Target, a bacterial ParE-like toxin domain-containing protein: MKSETTEKFRLLFAAAPKDCQIRIRGAYRLWKKNPLHPSLRFKKVHPCLPIYSARVDLDWRAVGILEESTLIWFWVGPHQQYEALLKLLLNR

Starting minibinder: EEEEEEELYEEFEAFLRGLNEAGASSSLIALARIMRDYIRKNPSAANSPDVRLFFSIILDLYPFYARRR

Predicted structure:
């Protein structure tokens, strides 16, 4: 599975605490090697759209959308903001 | 305030029409429609940080979809 990151994702990454940045890089490398690794909890999170989440650590999540075999990572951040994003995406 | 919300909504509708006319993928169009529907249900939220984030995500995704057409 190919992957890309958006400018917004890269800005969110750069704004993250340094220890989170290390974990995000680690999760990204692990995902590229084995997206099915259990620690990633890589899963579809929207019932209709091909939107997926991955676990960076206990609190942080990354979100991407699958387009033609390429996962485009567009967001990363803490769980509370992740839940707010999902609420918007699910129109709730 | 209400005029600003209506202007943002109209600008977003024009963006949706442009995506559809350009043949953008159904996923990007669907994301844009979700945001439109959210704003319709929550007009006071149109300038909220969450909506601004969502809109920036859609704009950020556009080049990936547009390059395929």
């Amino acid at each position: 599975m190919k992957s890309e990151t958006t400018e917004k994702f890269r800005l969110l990454f750069a704004a993250a605490p340094k220890d989170c940045q290390i974990r995000i890089r680690g999760a990204y490398r692990l995902w590229k090697k084995n997206p099915l690794h259990p620690s990633l909890r890589f899963k579809k999170v929207h019932p209709c759209l091909p939107i997926y989440s991955a676990r960076v650590d206990l609190d942080w999540r990354a979100v991407g959308i699958l387009e033609e075999s390429t996962l485009i990572w567009f967001w990363v951040g803490p769980h509370q903001q992740y839940e707010a994003l999902l609420k918007l995406l699910l129109n709730r | 305030e209400e005029e600003e919300e209506e202007e943002l909504y109209e600008e977003f509708e024009a963006f949706l029409r442009g995506l559809n006319e350009a043949g953008a993928s159904s996923s990007l169009i669907a994301l844009a429609r979700i945001m439109r529907d959210y704003i319709r249900k929550n007009p006071s939220a149109a300038n909220s940080p969450d909506v601004r984030l969502f809109f920036s995500i859609i704009l950020d995704l556009y080049p990936f979809y547009a390059r395929r057409r």

All structures were computed, and every binding outcome was inferred from them rather than measured.

## Mutant 1: L31M

The change L31M left predicted affinity about the same. L31, in the binder's second helix, had rested against target L49, whereas methionine only grazed target L49, I65 and L89. Elsewhere, binder R67 lost its salt bridge to target E4, and binder R68 lost its packing against target E68. The site appeared to tolerate a flexible hydrophobic side chain without benefiting from it. The starting design remained the current lead.

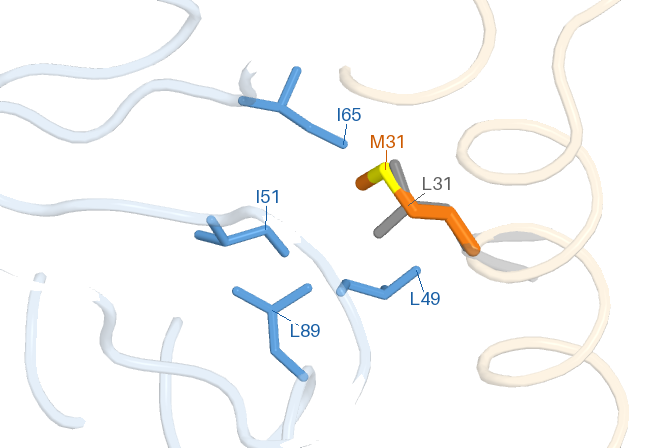
L31M near target L49, I51, I65 and L89, with the old side chain in gray, the new one in orange and target residues in blue. These views use one predicted model apiece and draw its polar contacts as dashes; the text counts only contacts that most of the models share.

## Mutant 2: S27T, F54L

With S27T and F54L, the binder was predicted to bind better. In helix 2, S27 had only skimmed the target, but threonine settled against target P50 and I65, plausibly through its extra methyl group. In helix 3, L54 kept the phenylalanine's contact with target L88 and gave up the one with L89. Packing of binder A30 against target L49 and of binder D60 against target E7 was also lost. The new threonine contacts offered the most visible explanation, although neither change was tested alone. Both were carried forward in the new lead.

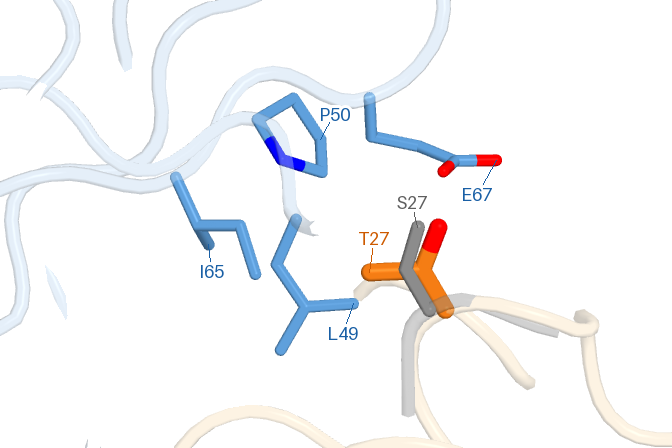
S27T with target L49, P50, I65 and E67.

## Mutant 3: L61H

L61H was predicted to impair binding severely. Binder L61, in helix 3, had sat against target I65, I72 and F74, a hydrophobic cluster on the target's strands. With histidine there, the binder could not be placed reliably on the target. A polar ring was probably a poor match in both shape and chemistry for this nonpolar surface. The change was discarded.

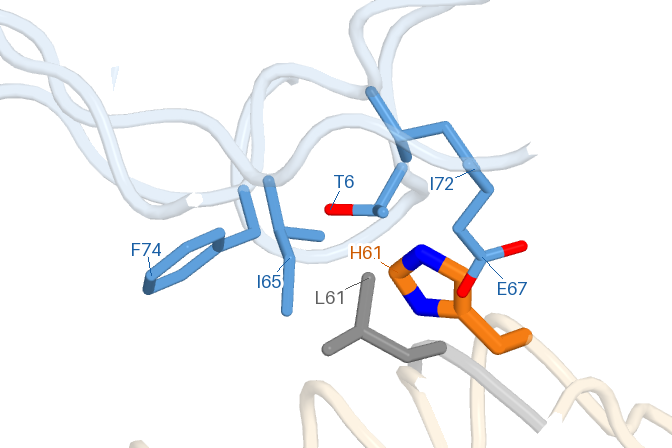
L61H with target T6, I65, E67, I72 and F74.

## Mutant 4: Y38H

After Y38H, the modelled interaction was about as strong as that of the current lead. Tyrosine at this helix 2 position had leaned on target L88. Histidine kept that contact, reached target N91, and formed hydrogen bonds to N91 and the L88 backbone. Binder Y65 also gained contact with target I72. The added hydrogen bonds brought no net benefit, perhaps because polar groups near the target's C-terminus could bond just as well to water. Y38 was retained.

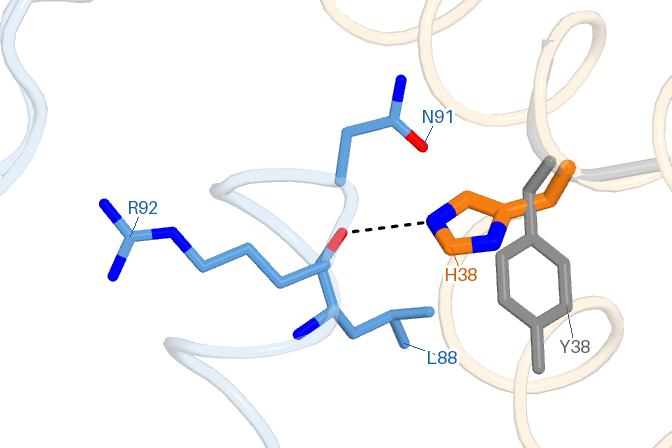
Y38H with target L88, N91 and R92.

## Mutant 5: D50M, R68S

Combining D50M and R68S made little difference to predicted affinity. Both positions lay in helix 3. D50 had touched target L88, and methionine extended this contact along the target helix to A84 and L85. Serine, however, could not keep the salt bridge from binder R68 to target E68. Contacts returned between binder A30 and target L49 and between binder D60 and target E7. Added hydrophobic contact may have offset the lost charge pair, or neither may have mattered much. The current lead was unchanged.

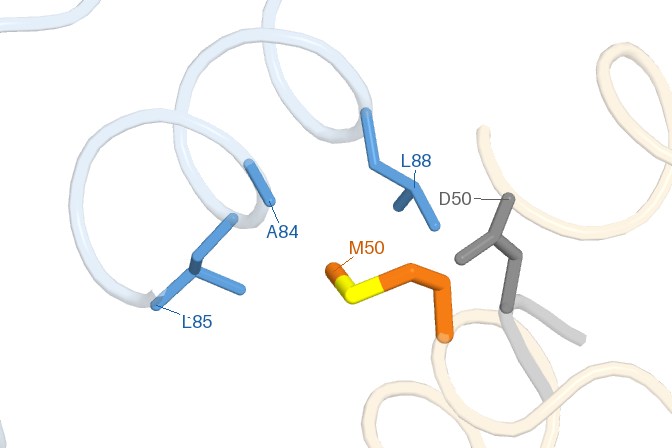
D50M with target A84, L85 and L88.

## Mutant 6: L54M, D60H, R68Y

The mutant carrying L54M, D60H and R68Y was predicted to bind about as well as the current lead. M54 reached target L89 as well as L88. Binder D60 had hydrogen-bonded to target T6 and the backbone of E7 and K8, where a target helix begins, while histidine merely lay against E7 and K8. Y68 lost the salt bridge to target E68. Binder S56 and L61 picked up contacts with target K8 and T6, respectively, and binder D50 left target L88. The aspartate's hydrogen bonds were thus dispensable in this combination, possibly because new packing compensated. None of the changes was kept.

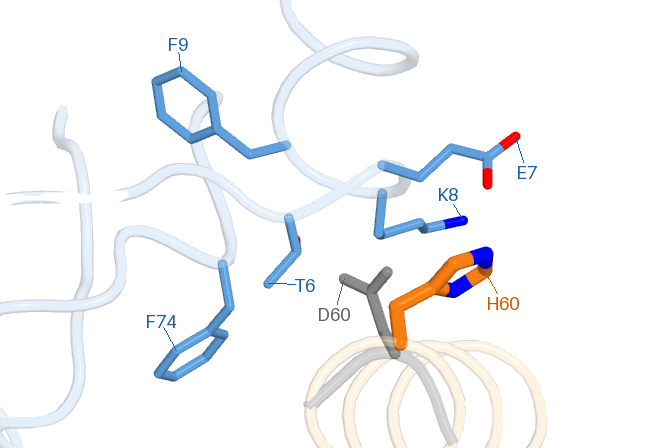
D60H with target T6, E7, K8, F9 and F74.

## Mutant 7: Y65R, R68N

Y65R together with R68N had no appreciable effect on predicted binding. Near the end of helix 3, binder Y65 had lain against target E67, and binder R68 had paired with target E68. Neither replacement held a lasting contact, even though arginine at position 65 might have been expected to pair with target E67. Together with mutants 5 and 6, this suggested that the R68 salt bridge contributed little. The current lead stayed in place.

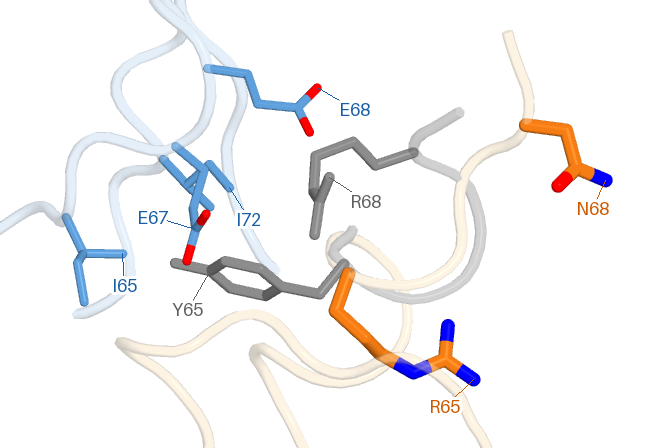
Y65R and R68N with target I65, E67, E68 and I72.

## Mutant 8: D60E, F64L

Predicted affinity was lower with D60E and F64L. In the current lead, binder D60 bonded to the target's T6–K8 segment, and binder F64, one helical turn away, covered target E4, T6 and I72. The mutant yielded no dependable bound model, so its contacts could not be read. Glutamate may have been too long for the aspartate's hydrogen-bond geometry, and leucine lacked the broad face of the aromatic ring. The tolerance of D60H in mutant 6 cast more suspicion on F64L, without isolating it. Both changes were dropped.

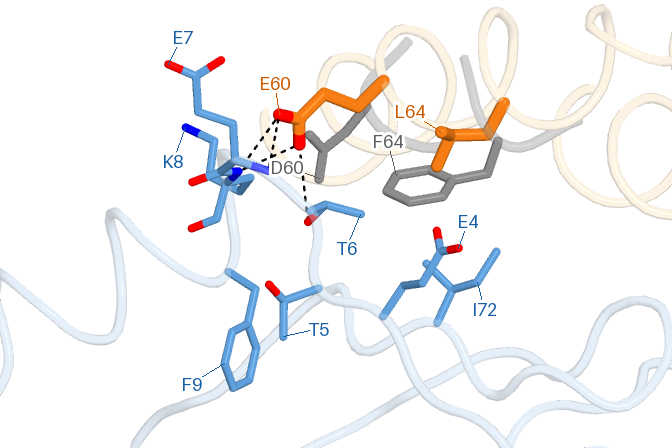
D60E and F64L with target E4, T5, T6, E7, K8, F9 and I72.

## Mutant 9: L53E, I57L, F64R

The helix 3 changes L53E, I57L and F64R made the modelled interaction weaker. Binder L53 had been only loosely associated with target K8, L85 and L88, whereas I57 had rested on target F74 and F64 on target E4, T6 and I72. Again, the binding arrangement was too uncertain to interpret. Replacing the F64 ring with a charged, flexible chain was a plausible cause, and altered branching at position 57 could have contributed, but the effects could not be separated. The mutant was set aside.

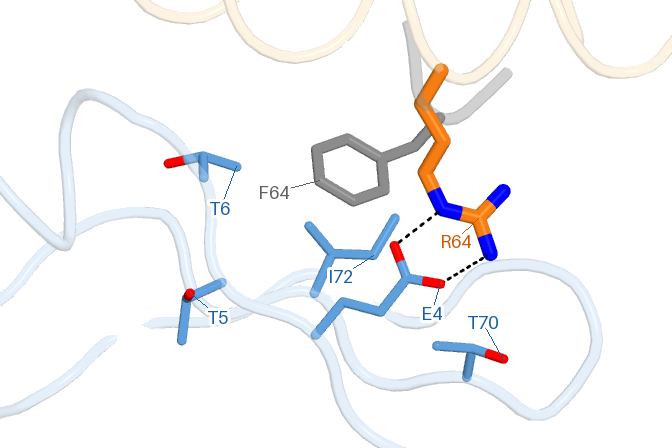
F64R with target E4, T5, T6, T70 and I72.

## Mutant 10: P63A

P63A was predicted to improve binding. Neither proline nor alanine at this helix 3 position engaged the target. Proline lacks a backbone amide hydrogen and disrupts helices, so alanine probably regularized the segment carrying binder D60, L61 and F64. Contacts shifted elsewhere: binder T27 and S56 gained hydrogen bonds to target E67 and K8, respectively, and binder A30 replaced L31 against target L49. Binder L61 drew away from target I72 and F74. The benefit appeared to be indirect, and this mutant became the current lead.

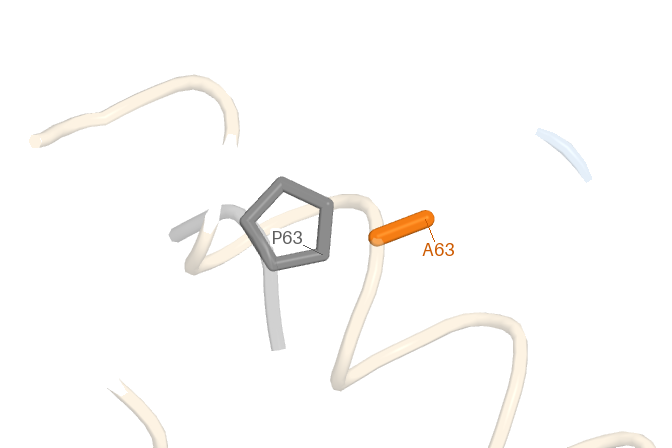
P63A, with no target residue near enough to be drawn.

## Mutant 11: Y65F, R67A, R69Q

The binder with Y65F, R67A and R69Q had a higher predicted affinity. Binder Y65 had hydrogen-bonded to target E67 while touching E67 and I72. Phenylalanine gave up the hydrogen bond but extended the ring's contacts to target I65. R67A removed a positive charge that had been close to target R10, and terminal position 69 stayed clear of the target before and after. Better hydrophobic contact and reduced repulsion were both reasonable explanations. All three changes entered the current lead.

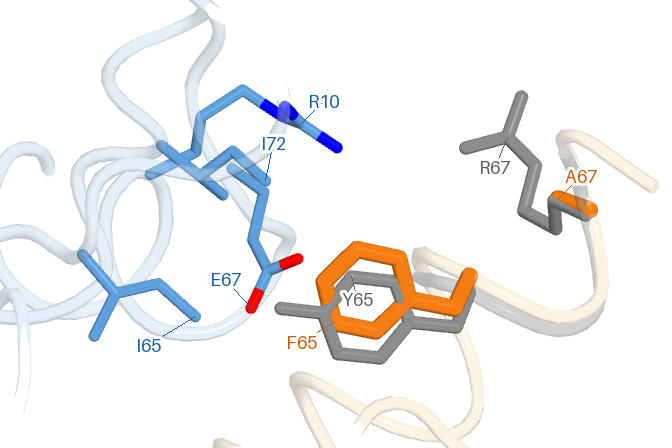
Y65F and R67A with target R10, I65, E67 and I72.

## Mutant 12: S25K, T27W, I34Y

S25K, T27W and I34Y together were predicted to impair binding. K25, in the loop before helix 2, formed a salt bridge with target E67. W27 retained contact with target I65 and a hydrogen bond to E67, but lost P50. Y34 replaced the isoleucine's glancing contacts with packing against target L88, L89 and N91 and hydrogen bonds to the L88 and N91 backbone. Meanwhile, binder L61 and F65 both lost target I65, although L61 regained F74, and binder L31 replaced A30 against target L49. The bulkier side chains may have disturbed the central fit despite their own new contacts. None was adopted.

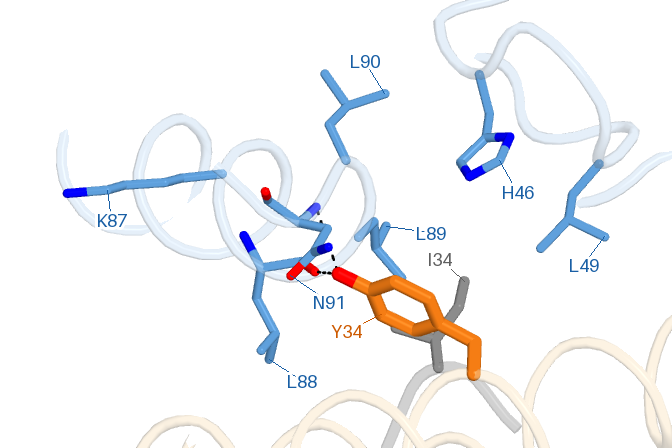
I34Y with target H46, L49, K87, L88, L89, L90 and N91.

## Mutant 13: L31P

With L31P, the binder was predicted to bind far worse. Leucine had made only light contact with target L49, I51 and L89, and proline actually sat more closely against L49. Binder T27 lost target P50 and binder F65 lost target I65, while binder I57 and L61 gained target L85 and F74, respectively. These mixed shifts hardly accounted for so large a drop. More likely, proline destabilized helix 2, complementing the lesson of P63A. The change was rejected.

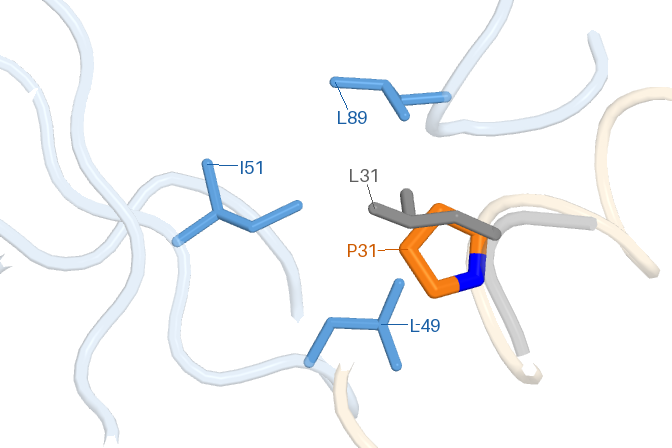
L31P with target L49, I51 and L89.

## Mutant 14: L31V, D60T, F64N

The modelled interaction became much weaker with L31V, D60T and F64N, and the binder shifted on the target. V31 only brushed target L49 and I65. T60 touched target T6 and I72 but made none of the aspartate's hydrogen bonds. N64 hydrogen-bonded to target E4 in place of the ring's broad contact with E4, T6 and I72. Binder L53 moved against target K8, F74 and W75, while binder S56 and I57 lost target K8 and binder L61 lost target I65. Losing the neighboring anchors at positions 60 and 64 together probably let helix 3 slide. The current lead was retained.

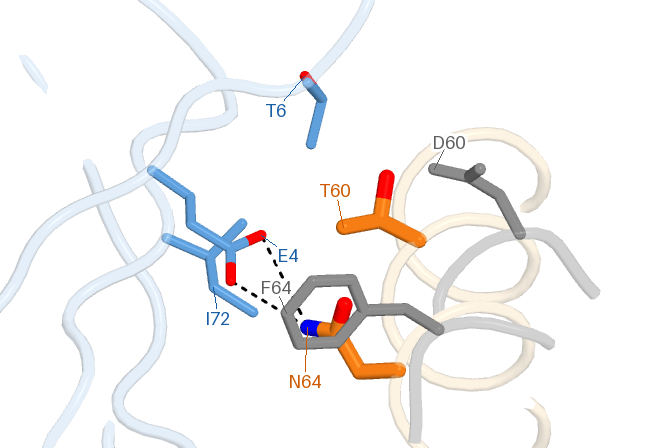
D60T and F64N with target E4, T6 and I72, the old binder being superimposed on the new pose.

## Mutant 15: L54V, L61V

Predicted affinity was far lower after L54V and L61V. The valines still touched the leucines' partners, target L88 and I65, respectively. Around them, binder L31 and I34 gained target L49 as A30 lost it, and binder L53 gained target W75. Binder D50 left target L88, and binder S56 lost its hydrogen bond to target K8. The contacts alone did not explain the size of the effect. Valine is shorter than leucine and less favorable in helices, so the pair may have underfilled the interface and weakened helix 3. Both leucines were kept.

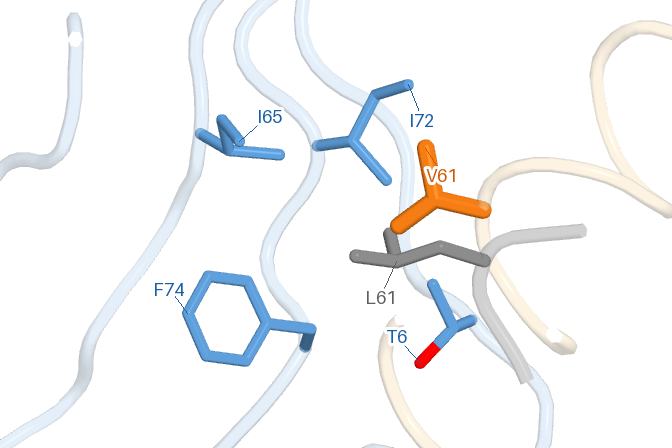
L61V with target T6, I65, I72 and F74.

## Mutant 16: Y9R, L53E

Y9R with L53E made the modelled interaction stronger. Position 9, in helix 1, did not engage the target in either form. Binder L53 had only skimmed target K8, W75 and L85, but glutamate formed a salt bridge with K8 and a hydrogen bond to W75. Binder I57 and L61 gained target L85 and F74, respectively, while binder D50 lost target L88. The polar partners made L53E the likelier contributor, and suggested that the setback in mutant 9 arose from its other changes, though the background differed. Both changes were carried forward.

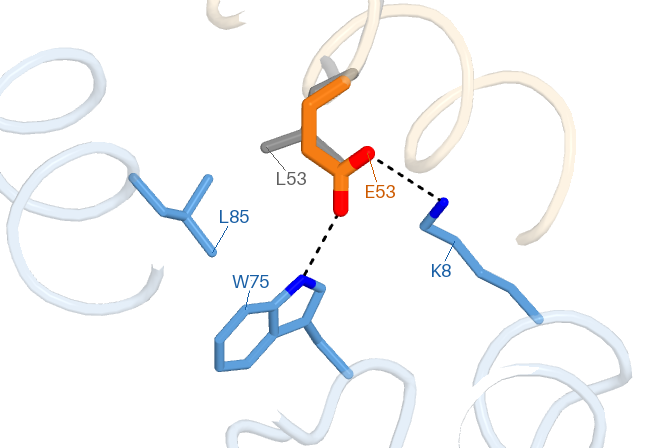
L53E with target K8, W75 and L85.

## Mutant 17: F12V, G23Y, D60S

Predicted binding was essentially unchanged by F12V, G23Y and D60S. Positions 12, in helix 1, and 23, in the following loop, stayed out of the interface. Serine preserved the aspartate's hydrogen bonds to target T6 and the K8 backbone, losing the one to the E7 backbone. Binder S25 gained a hydrogen bond to target E67, and binder E53 and S56 settled against target W75 and K8, respectively. A negative charge at position 60 therefore seemed unnecessary. The mutant did not displace the current lead.

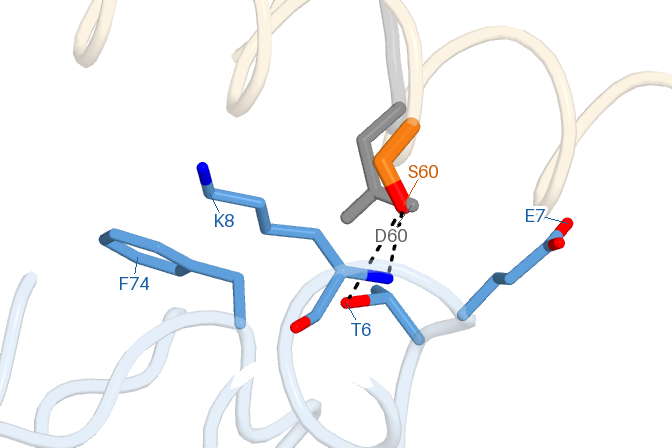
D60S with target T6, E7, K8 and F74.

## Mutant 18: E1G, N20G, L31I

The mutant with E1G, N20G and L31I was predicted to bind better. Positions 1 and 20, at the N-terminus and in helix 1, made no persistent target contact. Where L31 had grazed target L49, I51 and L89, isoleucine fitted against I51, and binder I57 also gained target W75. Isoleucine's branching may have directed its bulk toward I51, with a reach that valine lacked in mutant 14. Indirect effects of the glycines could not be excluded. This mutant became the current lead.

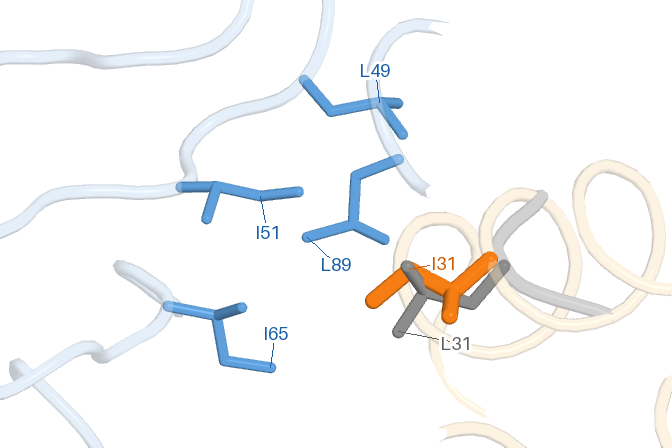
L31I with target L49, I51, I65 and L89.

## Mutant 19: Y62K

Y62K gave a higher predicted affinity. Neither residue at this helix 3 position held a contact with the target, and no contacts changed elsewhere, so the interface did not explain the result. Lysine may have favored the helix or suited the local environment within the binder. The change was kept.

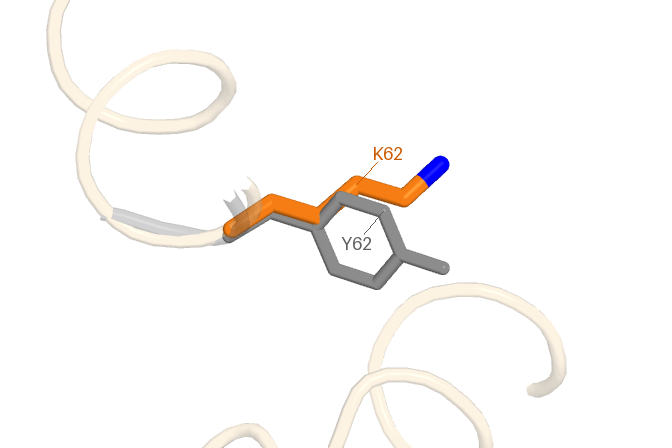
Y62K, with no target residue within drawing range.

## The final design and the target's preferences

Mutant 19 was the best design overall. It had a confidently modelled interface and was predicted to bind far better than the starting design.

Final sequence: GEEEEEELREEFEAFLRGLGEAGASSTLIAIARIMRDYIRKNPSAANSPDVRELFSIILDLKAFFAARQ

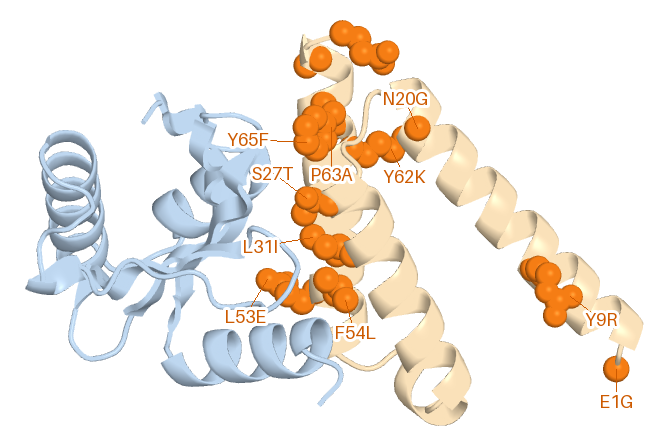
The final complex, with the target in pale blue, the binder in pale orange and side chains that differ from the start as orange spheres.

The predictions favored a hydrophobic center carried by helix 3. Binder L54 lay against target L88, I57 against target K8, F74, W75 and L85, and L61 against target I65 and F74. Binder F64 covered target E4, T6 and I72, with F65 beside it on target E67 and I72. Leucine at 61 and phenylalanine at 64 appeared especially worth preserving: every mutant replacing either was predicted to bind worse, although only L61H was tested alone. Helix 2 completed the surface with small or medium side chains, namely T27 against target P50 and I65, A30 against target L49, and I31 against target I51 and L89, followed by I34 and Y38 against target L89 and L88.

Around this center, the models favored well-placed polar groups. Binder E53 paired with target K8 and W75, S56 bonded to target K8, and S25 to target E67. Binder D60 bonded to target T6 and the adjoining backbone, though serine or histidine was tolerated in combination with other changes. The charge at binder position 68 seemed optional.

The predictions argued against proline within the binding helices, histidine at position 61, and shortening both leucines at 54 and 61. More tentatively, they disfavored bulky replacements at 27 and 34 together, and a positive charge near target R10. Extra hydrogen bonds or salt bridges at the edges did not by themselves ensure better predicted binding, and appeared to matter less than intact helices and a close hydrophobic fit.